# Side-chain changes in a minibinder against sporulation protein F

Target, stage 0 sporulation protein F, a two-component response regulator from Bacillaceae: MAKEVLIVDDQPGIRLLLEEVVKGEGYAVACAETGREALDYIEANDPSLLVVDYNLPVMNGGELLHHLNETGYDKPAILMTGLSVESLGEEKNFHFVKKVVSKPFNIMDIRELITKIMQ

Starting binder, 71 residues: MKEFERLVEELFESQAGKDKAAREIFEEAIEKFGSFEEAREFLEEQYEKSGEQLRYYIKAMLRLLDIAEKQ

The two are predicted to dock like this:
Amino acid sequence: MAKEVLIVDDQPGIRLLLEEVVKGEGYAVACAETGREALDYIEANDPSLLVVDYNLPVMNGGELLHHLNETGYDKPAILMTGLSVESLGEEKNFHFVKKVVSKPFNIMDIRELITKIMQ
Amino acid sequence: MKEFERLVEELFESQAGKDKAAREIFEEAIEKFGSFEEAREFLEEQYEKSGEQLRYYIKAMLRLLDIAEKQ
């Protein structure tokens, strides 16, 4: 089975942009718009990489990452933010958070990062 | 078409207008074409002419156009 990337972002344009990048590299892609939706997906499936926006409705990205940390989650995650890195909590330091990426991001850079992590 | 415009503007707000070529393509699509079919055909033509980075944006716009059409 192809490795799968779960994209968690409530902005349709960003989700679709990232989805095209992920599919272009030959990975399967799933999407979620909230942290709760992402948690439900992760419990039912086992994605190989998470790309998580910090600013999500209902359950934000920080809360999602805290839940995953408490349950021993060990698959890699990329944390995306439109805020300053200093406004992020301890989530950026969890062992499975491999990189914090600022918005706006360079598409070719994010592609390279995803590919490197998925190797 | 108004929903398409809203969705693409939201994308460019997040990506801060970094890709001028993508914005120009978007603006031409909404200013010159009144139907989803015409806008789609234009975007597909631009995709074939475009380099790799721009193609990602155009594909995203095509999918946003599809979303807007179904609303």
């Amino acid at each position: 089975m192809a490795k799968e990337v779960l994209i968690v972002d409530d902005q349709p344009g960003i989700r679709l942009l990232l989805e095209e990048v992920v599919k272009g590299e030959g990975y399967a892609v799933a999407c979620a718009e909230t942290g709760r939706e992402a948690l439900d997906y992760i419990e039912a499936n086992d994605p190989s990489l998470l790309v998580v926006d910090y600013n999500l409705p209902v359950m934000n990205g920080g809360e999602l990452l805290h839940h995953l940390n408490e349950t021993g989650y060990d698959k890699p995650a990329i944390l995306m933010t439109g805020l300053s890195v200093e406004s992020l909590g301890e989530e950026k330091n969890f062992h499975f958070v491999k990189k914090v990426v600022s918005k706006p991001f360079n598409i070719m850079d994010i592609r390279e990062l995803i590919t490197k992590i998925m190797q | 078409m108004k929903e398409f415009e809203r969705l693409v503007e939201e994308l460019f707000e997040s990506q801060a207008g970094k890709d001028k070529a993508a914005r120009e393509i978007f603006e031409e699509a909404i200013e010159k074409f009144g139907s989803f079919e015409e806008a789609r055909e234009f975007l597909e033509e631009q995709y074939e002419k475009s380099g790799e980075q721009l193609r990602y944006y155009i594909k995203a716009m095509l999918r946003l156009l599809d979303i807007a059409e179904k609303q």

The site comprised a largely nonpolar helical stretch of the target (Pro12, Gly13, Ile14, Leu16, Leu17, Val21), its acidic edge (Glu19, Glu20), and a neighbouring loop and helix running from Lys103 to Arg111. Binder helix 1 met this surface through Leu11, Ser14 and Gln15, and binder helix 4 through residues from Glu52 to Leu64.

All structures and outcomes described here were computed, and none was measured. Each mutant was made from the running best, initially the starting binder, and compared with it. Residues below belong to the binder unless assigned to the target.

## Arg63Pro

In comparison to the running best, the binder carrying Arg63Pro showed a large loss of predicted affinity. Arg63, in helix 4, had rested against target Leu16 and formed salt bridges with target Glu19 and Glu20. Proline kept only the leucine contact, and a new bridge from Lys59 to target Glu20 did not compensate. Besides removing the charge, proline probably strained the helix, since it cannot donate a backbone hydrogen bond.

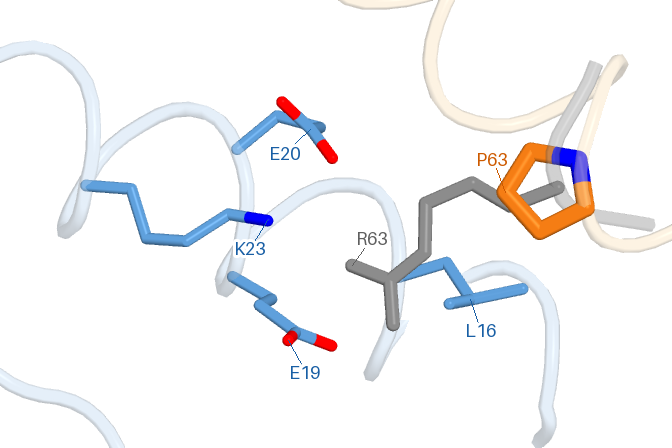
Arg63Pro beside target Leu16, Glu19, Glu20 and Lys23, with the old side chain in gray, the new one in orange and target residues in blue. In every panel, a dashed line is a polar contact in that particular model; only those that persist from model to model count as bonds in the text.

## Glu10Tyr + Ala16Trp

When introduced into this binder, Glu10Tyr + Ala16Trp impaired predicted binding. Glu10, in helix 1, had grazed target Gln11 and Pro12, and tyrosine grazed only the former. Loop position 16 made no lasting contact as either alanine or tryptophan, although nearby Lys18 came to lie against target Phe105. These small differences did not explain the loss.

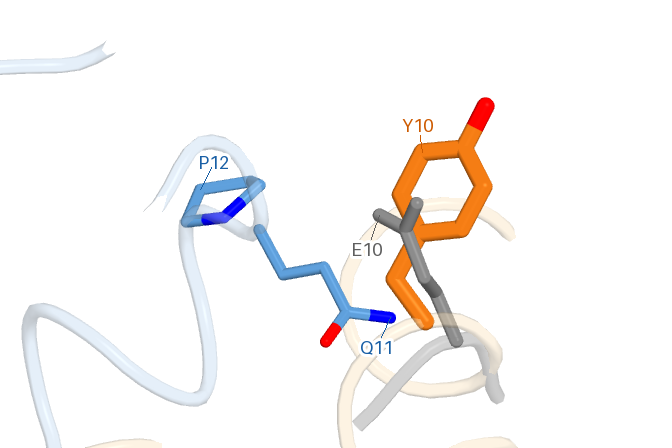
Glu10Tyr with target Gln11 and Pro12.

## Lys18Phe

Following Lys18Phe, the complex was predicted to be more stable. The loop lysine had made no persistent contact, whereas phenylalanine lay against target Pro104, Phe105 and Asn106. Aromatic rings pack well on proline and on other rings, so burial of this patch probably supplied the gain. Elsewhere, Tyr56 reached target Met108 and Tyr57 left target Ile107. This mutant became the running best.

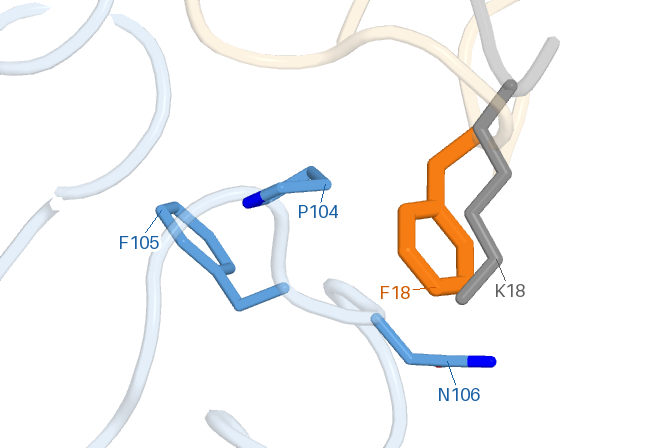
Lys18Phe with target Pro104, Phe105 and Asn106.

## Ser14Asp

The main finding for Ser14Asp was that it weakened the modelled interaction. Aspartate, in helix 1, preserved the serine's hydrogen bond to target Gln11 and its packing against target Ile14, and added a salt bridge to target Lys103. Leu7, however, lost its contact with target Pro12. The cost of partly desolvating a carboxylate beside a nonpolar side chain may have outweighed any ion pairing.

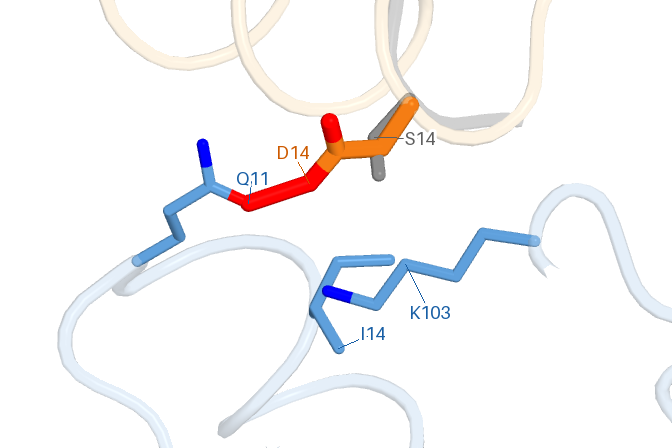
Ser14Asp with target Gln11, Ile14 and Lys103.

## Phe18Trp + Lys59Arg

With Phe18Trp + Lys59Arg, the binder was predicted to grip the target much less well. Tryptophan failed to settle on target Pro104, Phe105 and Asn106, and Leu7 parted from target Pro12. In helix 4, Arg59 stayed against target Glu20 and added a salt bridge to it. The larger indole may have fitted the loop patch poorly, although the two changes were not separated.

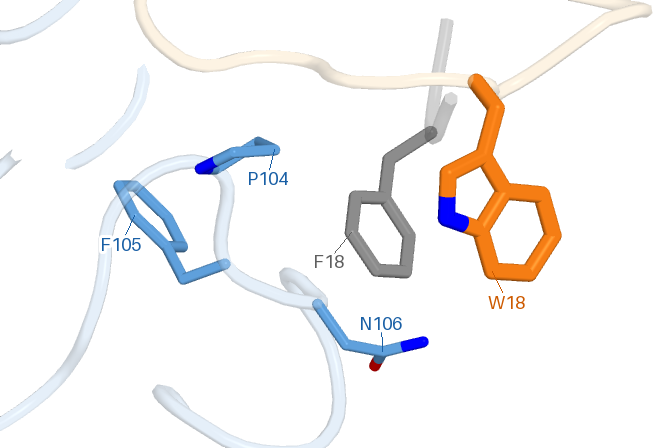
Phe18Trp with target Pro104, Phe105 and Asn106.

## Glu10Asp + Leu64Arg

Glu10Asp + Leu64Arg gave what was expected to be a far poorer binder than the running best. Leu64, in helix 4, had covered target Pro12, Gly13 and Leu16, of which arginine retained only Leu16. The shorter Asp10 lost the glutamate's glancing contacts, while Leu7 left target Pro12 and Leu11 left target Ile14. A charged group plausibly suited this nonpolar patch badly, but Asp10 could also have contributed.

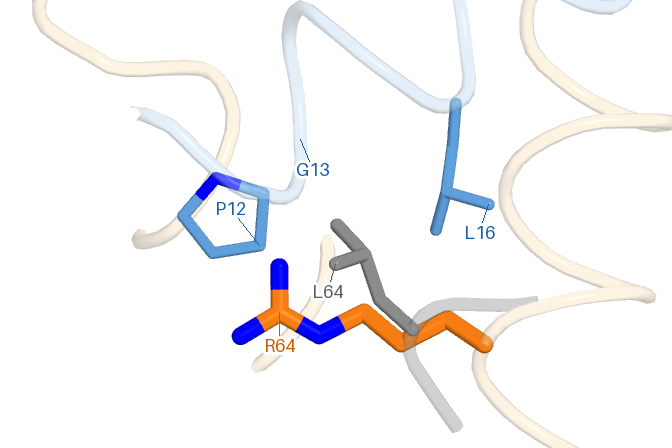
Leu64Arg with target Pro12, Gly13 and Leu16.

## Gln15Ile + Gln53Ala

Relative to the running best, the binder carrying Gln15Ile + Gln53Ala lost predicted affinity. Gln15, in helix 1, had fitted against target Ile14, Pro104 and Phe105 and hydrogen-bonded to the backbone of that phenylalanine. Isoleucine, whose side chain cannot make this bond, touched target Leu17 and Phe105. In helix 4, Ala53 kept target Met108 but lost target Ile107.

Neighbouring contacts also shifted: Ser14 traded its hydrogen bond to target Gln11 for a backbone bond to target Phe105, and Phe18 left target Pro104. Removal of either glutamine could have caused the loss.

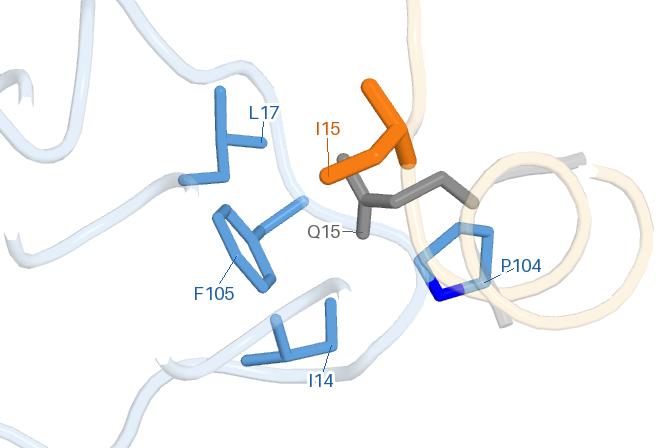
Gln15Ile with target Ile14, Leu17, Pro104 and Phe105.

## Ser14Asp + Lys59Arg

Introduced together, Ser14Asp + Lys59Arg impaired computed binding. Asp14 kept the serine's contacts with target Gln11 and Ile14, and Arg59 lay against target Glu20 as lysine had, but neither formed a salt bridge. Leu7 again lost target Pro12. The outcome resembled that of Ser14Asp alone, suggesting that arginine did little to offset the aspartate.

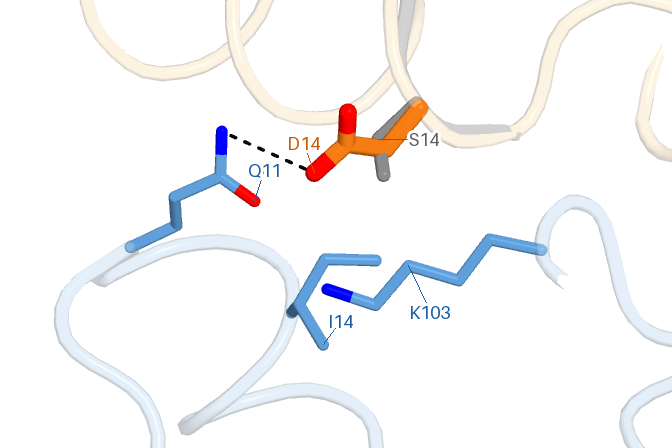
Ser14Asp with target Gln11, Ile14 and Lys103.

## Ala16Lys + Asp19Ser

After Ala16Lys + Asp19Ser, the modelled complex was more stable. Loop residue 16 only brushed target Pro104 before and after, and residue 19, in helix 2, had no regular contact in either form, so the contacts did not explain the gain. The pair made the binder's net charge more positive and might have altered the loop around Phe18, but neither change was tested alone. Both were carried forward with Lys18Phe as the running best.

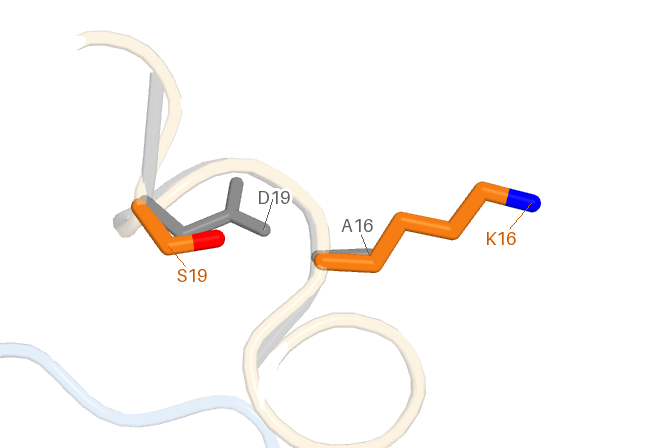
Ala16Lys + Asp19Ser, with no target residue near enough to be drawn.

## Leu11Phe

The predicted effect of Leu11Phe was to weaken the interaction. Leucine, in helix 1, had sat against target Gly13 and Ile14, and phenylalanine kept both while also reaching target Leu17. The added contact thus brought no net benefit. Because glycine lets a partner come close to the backbone, a rigid ring may have fitted there less comfortably than leucine.

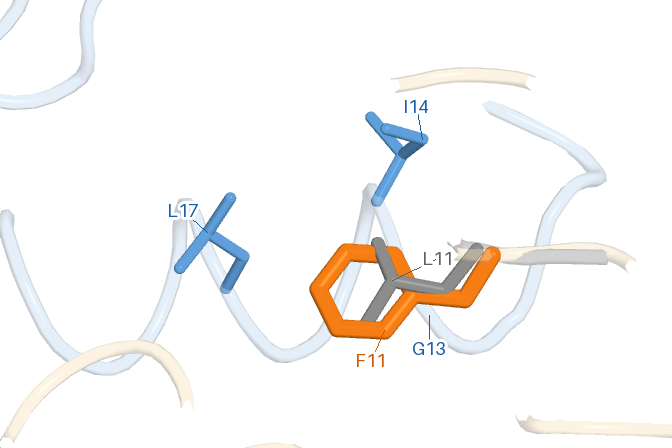
Leu11Phe with target Gly13, Ile14 and Leu17.

## Gly17Tyr + Lys59Arg

With Gly17Tyr + Lys59Arg, the binder's predicted hold on the target was much weaker. Tyr17 skimmed target Asn106, where the loop glycine had made no stable contact, and Arg59 remained on target Glu20. Gln15 lost target Ile14 and Pro104 and its hydrogen bond to the target Phe105 backbone, while Glu10 engaged target Gln11 and Leu11 reached target Leu17. Glycine permits unusual backbone angles, so replacing it may have reshaped the loop and displaced Gln15, although this change was not isolated.

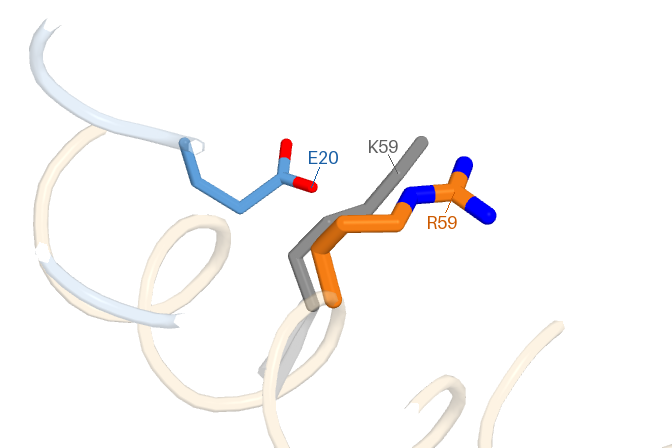
Lys59Arg with target Glu20.

## Ser14Asp + Lys59Arg in the Lys16, Ser19 background

Ser14Asp + Lys59Arg, repeated on the updated running best, was predicted to give a poorer binder. Here residue 14 touched target Ile14 without bonding to target Gln11, whether it was serine or aspartate. Arg59 added a salt bridge to its contact with target Glu20. No lost contact accounted for the result, which was consistent with a penalty for placing a carboxylate beside target Ile14.

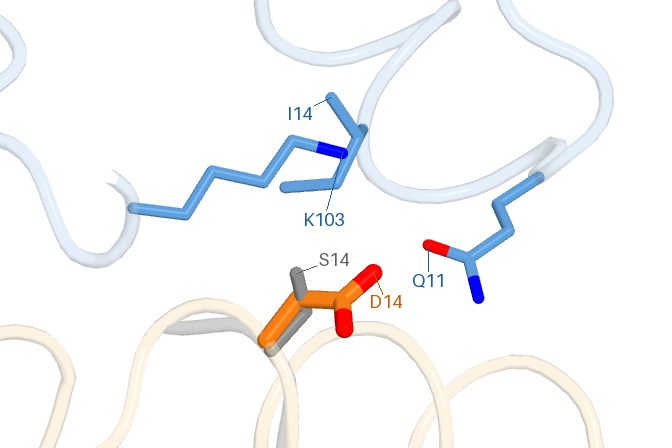
Ser14Asp with target Gln11, Ile14 and Lys103.

## Tyr57Glu + Lys59Arg

Compared with the running best, the binder carrying Tyr57Glu + Lys59Arg showed a large drop in computed affinity. Tyr57, in helix 4, had covered target Leu17, whereas glutamate lay against target Ile107. Arg59 kept the contact with target Glu20. Phe18 abandoned target Pro104, Phe105 and Asn106 for target Leu17, suggesting that it had moved into space vacated by the tyrosine.

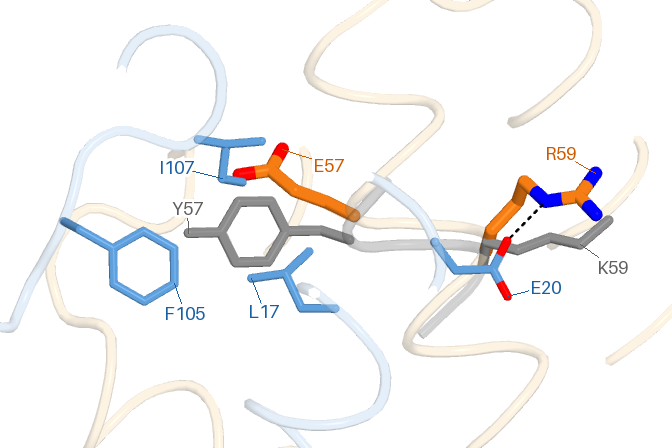
Tyr57Glu + Lys59Arg with target Leu17, Glu20, Phe105 and Ile107.

## Glu52Pro + Leu64Thr

When placed in helix 4, Glu52Pro + Leu64Thr severely impaired predicted binding. Proline gave up the glutamate's packing against target Met108 and its salt bridge to target Arg111. The small, polar threonine only grazed target Leu16 and no longer covered target Pro12 or Gly13. Helix 1 contacts also changed, with Leu11 and Gln15 both leaving target Ile14. Both ends of the helix 4 binding face were disturbed, so the loss could not be assigned to one.

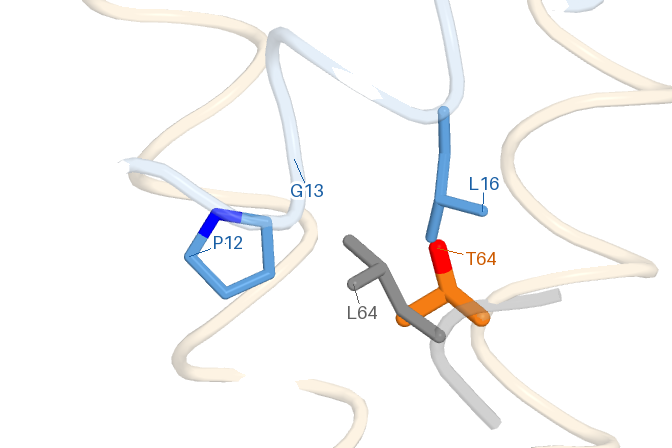
Leu64Thr with target Pro12, Gly13 and Leu16.

## Tyr57Phe

Following Tyr57Phe, the complex was computed to be far less stable. The ring still touched target Leu17 and also reached target Ile107. However, Gln15 lost target Ile14 and Pro104, and Phe18 also lost that proline; new contacts from Glu10, Leu11 and Ser14 did not compensate. Tyr57 had shown no hydrogen bond to the target, so its hydroxyl may have acted indirectly, by helping to position helix 1 and the following loop.

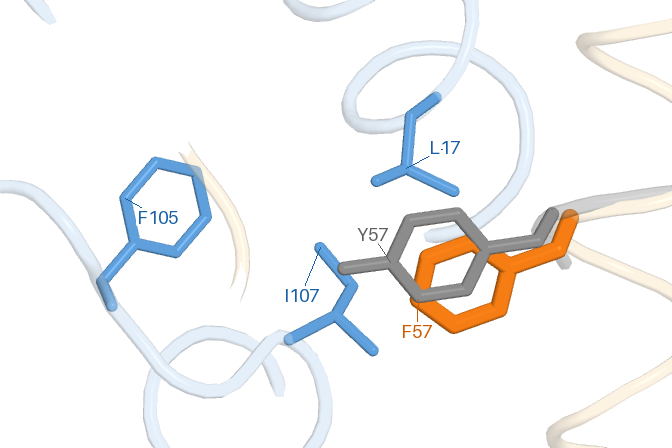
Tyr57Phe with target Leu17, Phe105 and Ile107.

## Arg63Leu + Leu64His

The central result for Arg63Leu + Leu64His was a greatly weakened predicted interaction. No reliable binding arrangement emerged, so the new contacts could not be described. Leucine could not have replaced the salt bridges from Arg63 to target Glu19 and Glu20, and the more polar histidine was probably a poor substitute for Leu64 over target Pro12, Gly13 and Leu16. Their separate effects remained unknown.

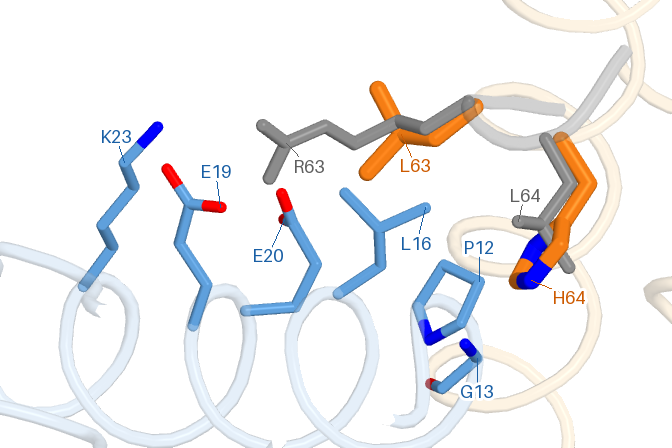
Arg63Leu + Leu64His with target Pro12, Gly13, Leu16, Glu19, Glu20 and Lys23.

## Tyr57Glu

With Tyr57Glu alone, the binder was expected to grip the target far more weakly. Residue 57 again exchanged target Leu17 for target Ile107, and Phe18 again came away from target Pro104, Phe105 and Asn106. Glutamate was therefore sufficient for a large loss without Lys59Arg. Its charge probably suited these nonpolar neighbours poorly, but since phenylalanine had also fared badly, the whole tyrosine side chain appeared to matter.

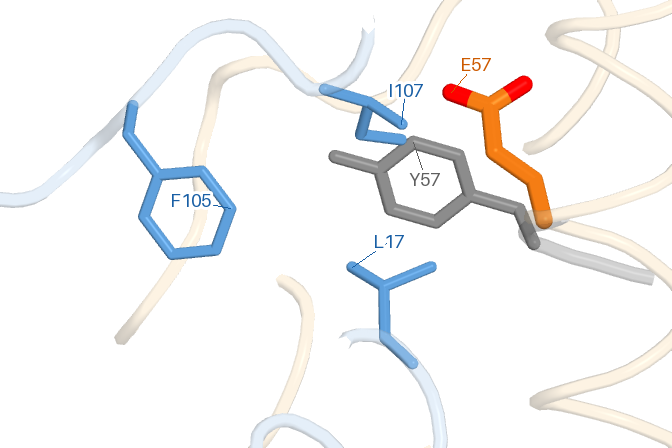
Tyr57Glu with target Leu17, Phe105 and Ile107.

## Gln15Phe

Gln15Phe yielded a binder predicted to be much poorer than the running best. The ring spread across target Ile14, Leu17, Leu18, Phe105 and Ile107, but gave up target Pro104 and the hydrogen bond to the target Phe105 backbone. Leu11 lost target Ile14, and Phe18 lost target Pro104 and Phe105. As with isoleucine at this position, nonpolar packing apparently could not replace a well-placed amide.

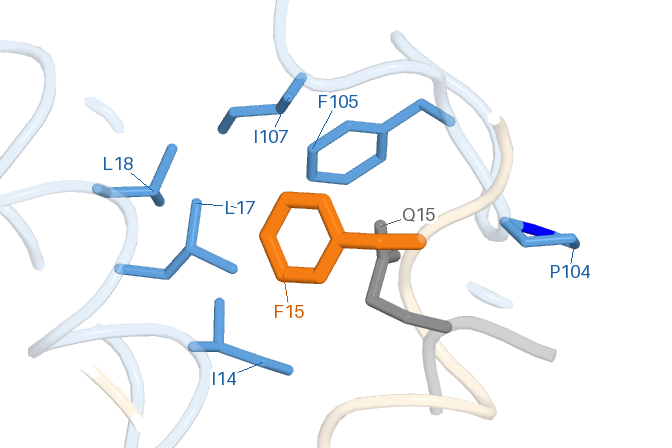
Gln15Phe with target Ile14, Leu17, Leu18, Pro104, Phe105 and Ile107.

## Glu5Lys

In comparison to the running best, the binder carrying Glu5Lys showed essentially no change in predicted affinity. Neither side chain at this helix 1 position engaged the target consistently, which probably explained why the charge reversal was tolerated. The change was not carried forward.

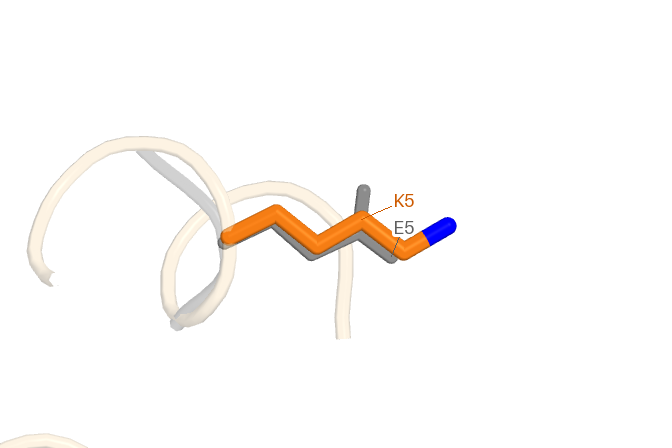
Glu5Lys, with no target residue near enough to be drawn.

## Lys18Phe + Ala16Lys + Asp19Ser

The best design overall carried Lys18Phe + Ala16Lys + Asp19Ser. It was predicted to bind far better than the starting binder, and its interface was modelled with confidence.

Final binder: MKEFERLVEELFESQKGFSKAAREIFEEAIEKFGSFEEAREFLEEQYEKSGEQLRYYIKAMLRLLDIAEKQ

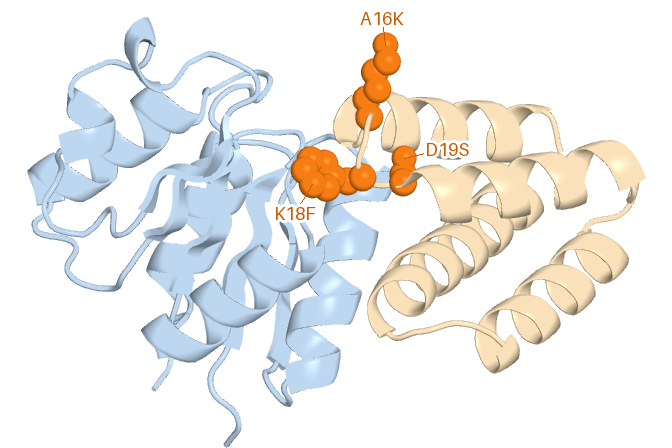
The whole final complex, with the target in pale blue, the binder in pale orange and side chains that differ from the start as orange spheres.

At the target's Pro104 to Asn106 loop, the predictions favored phenylalanine at binder position 18 and a glutamine at 15 that could hydrogen-bond to the backbone. Over the target's nonpolar helix they favored leucine at 11 and 64, a small neutral serine at 14, and tyrosine, hydroxyl included, at 57. Complementary charges flanked this core, with Arg63 facing target Glu19 and Glu20, and Glu52 facing target Arg111, although positions 52 and 64 were changed only in double mutants. Leu7, Tyr56 and Ala60 also lined the interface but were never varied, and Lys16 with Ser19 helped as a pair for no evident reason.

The predictions disfavored proline in helix 4, acidic residues at 14 or 57, and nonpolar replacements at 15. Mutants with bulkier side chains than Leu11, Gly17 or Phe18, or with polar ones at 64, also fared worse, and Lys59Arg rescued none of the changes it accompanied. Extra packing or an added salt bridge did not by itself signal a gain, particularly when Gln15 or Phe18 was drawn away from the target loop.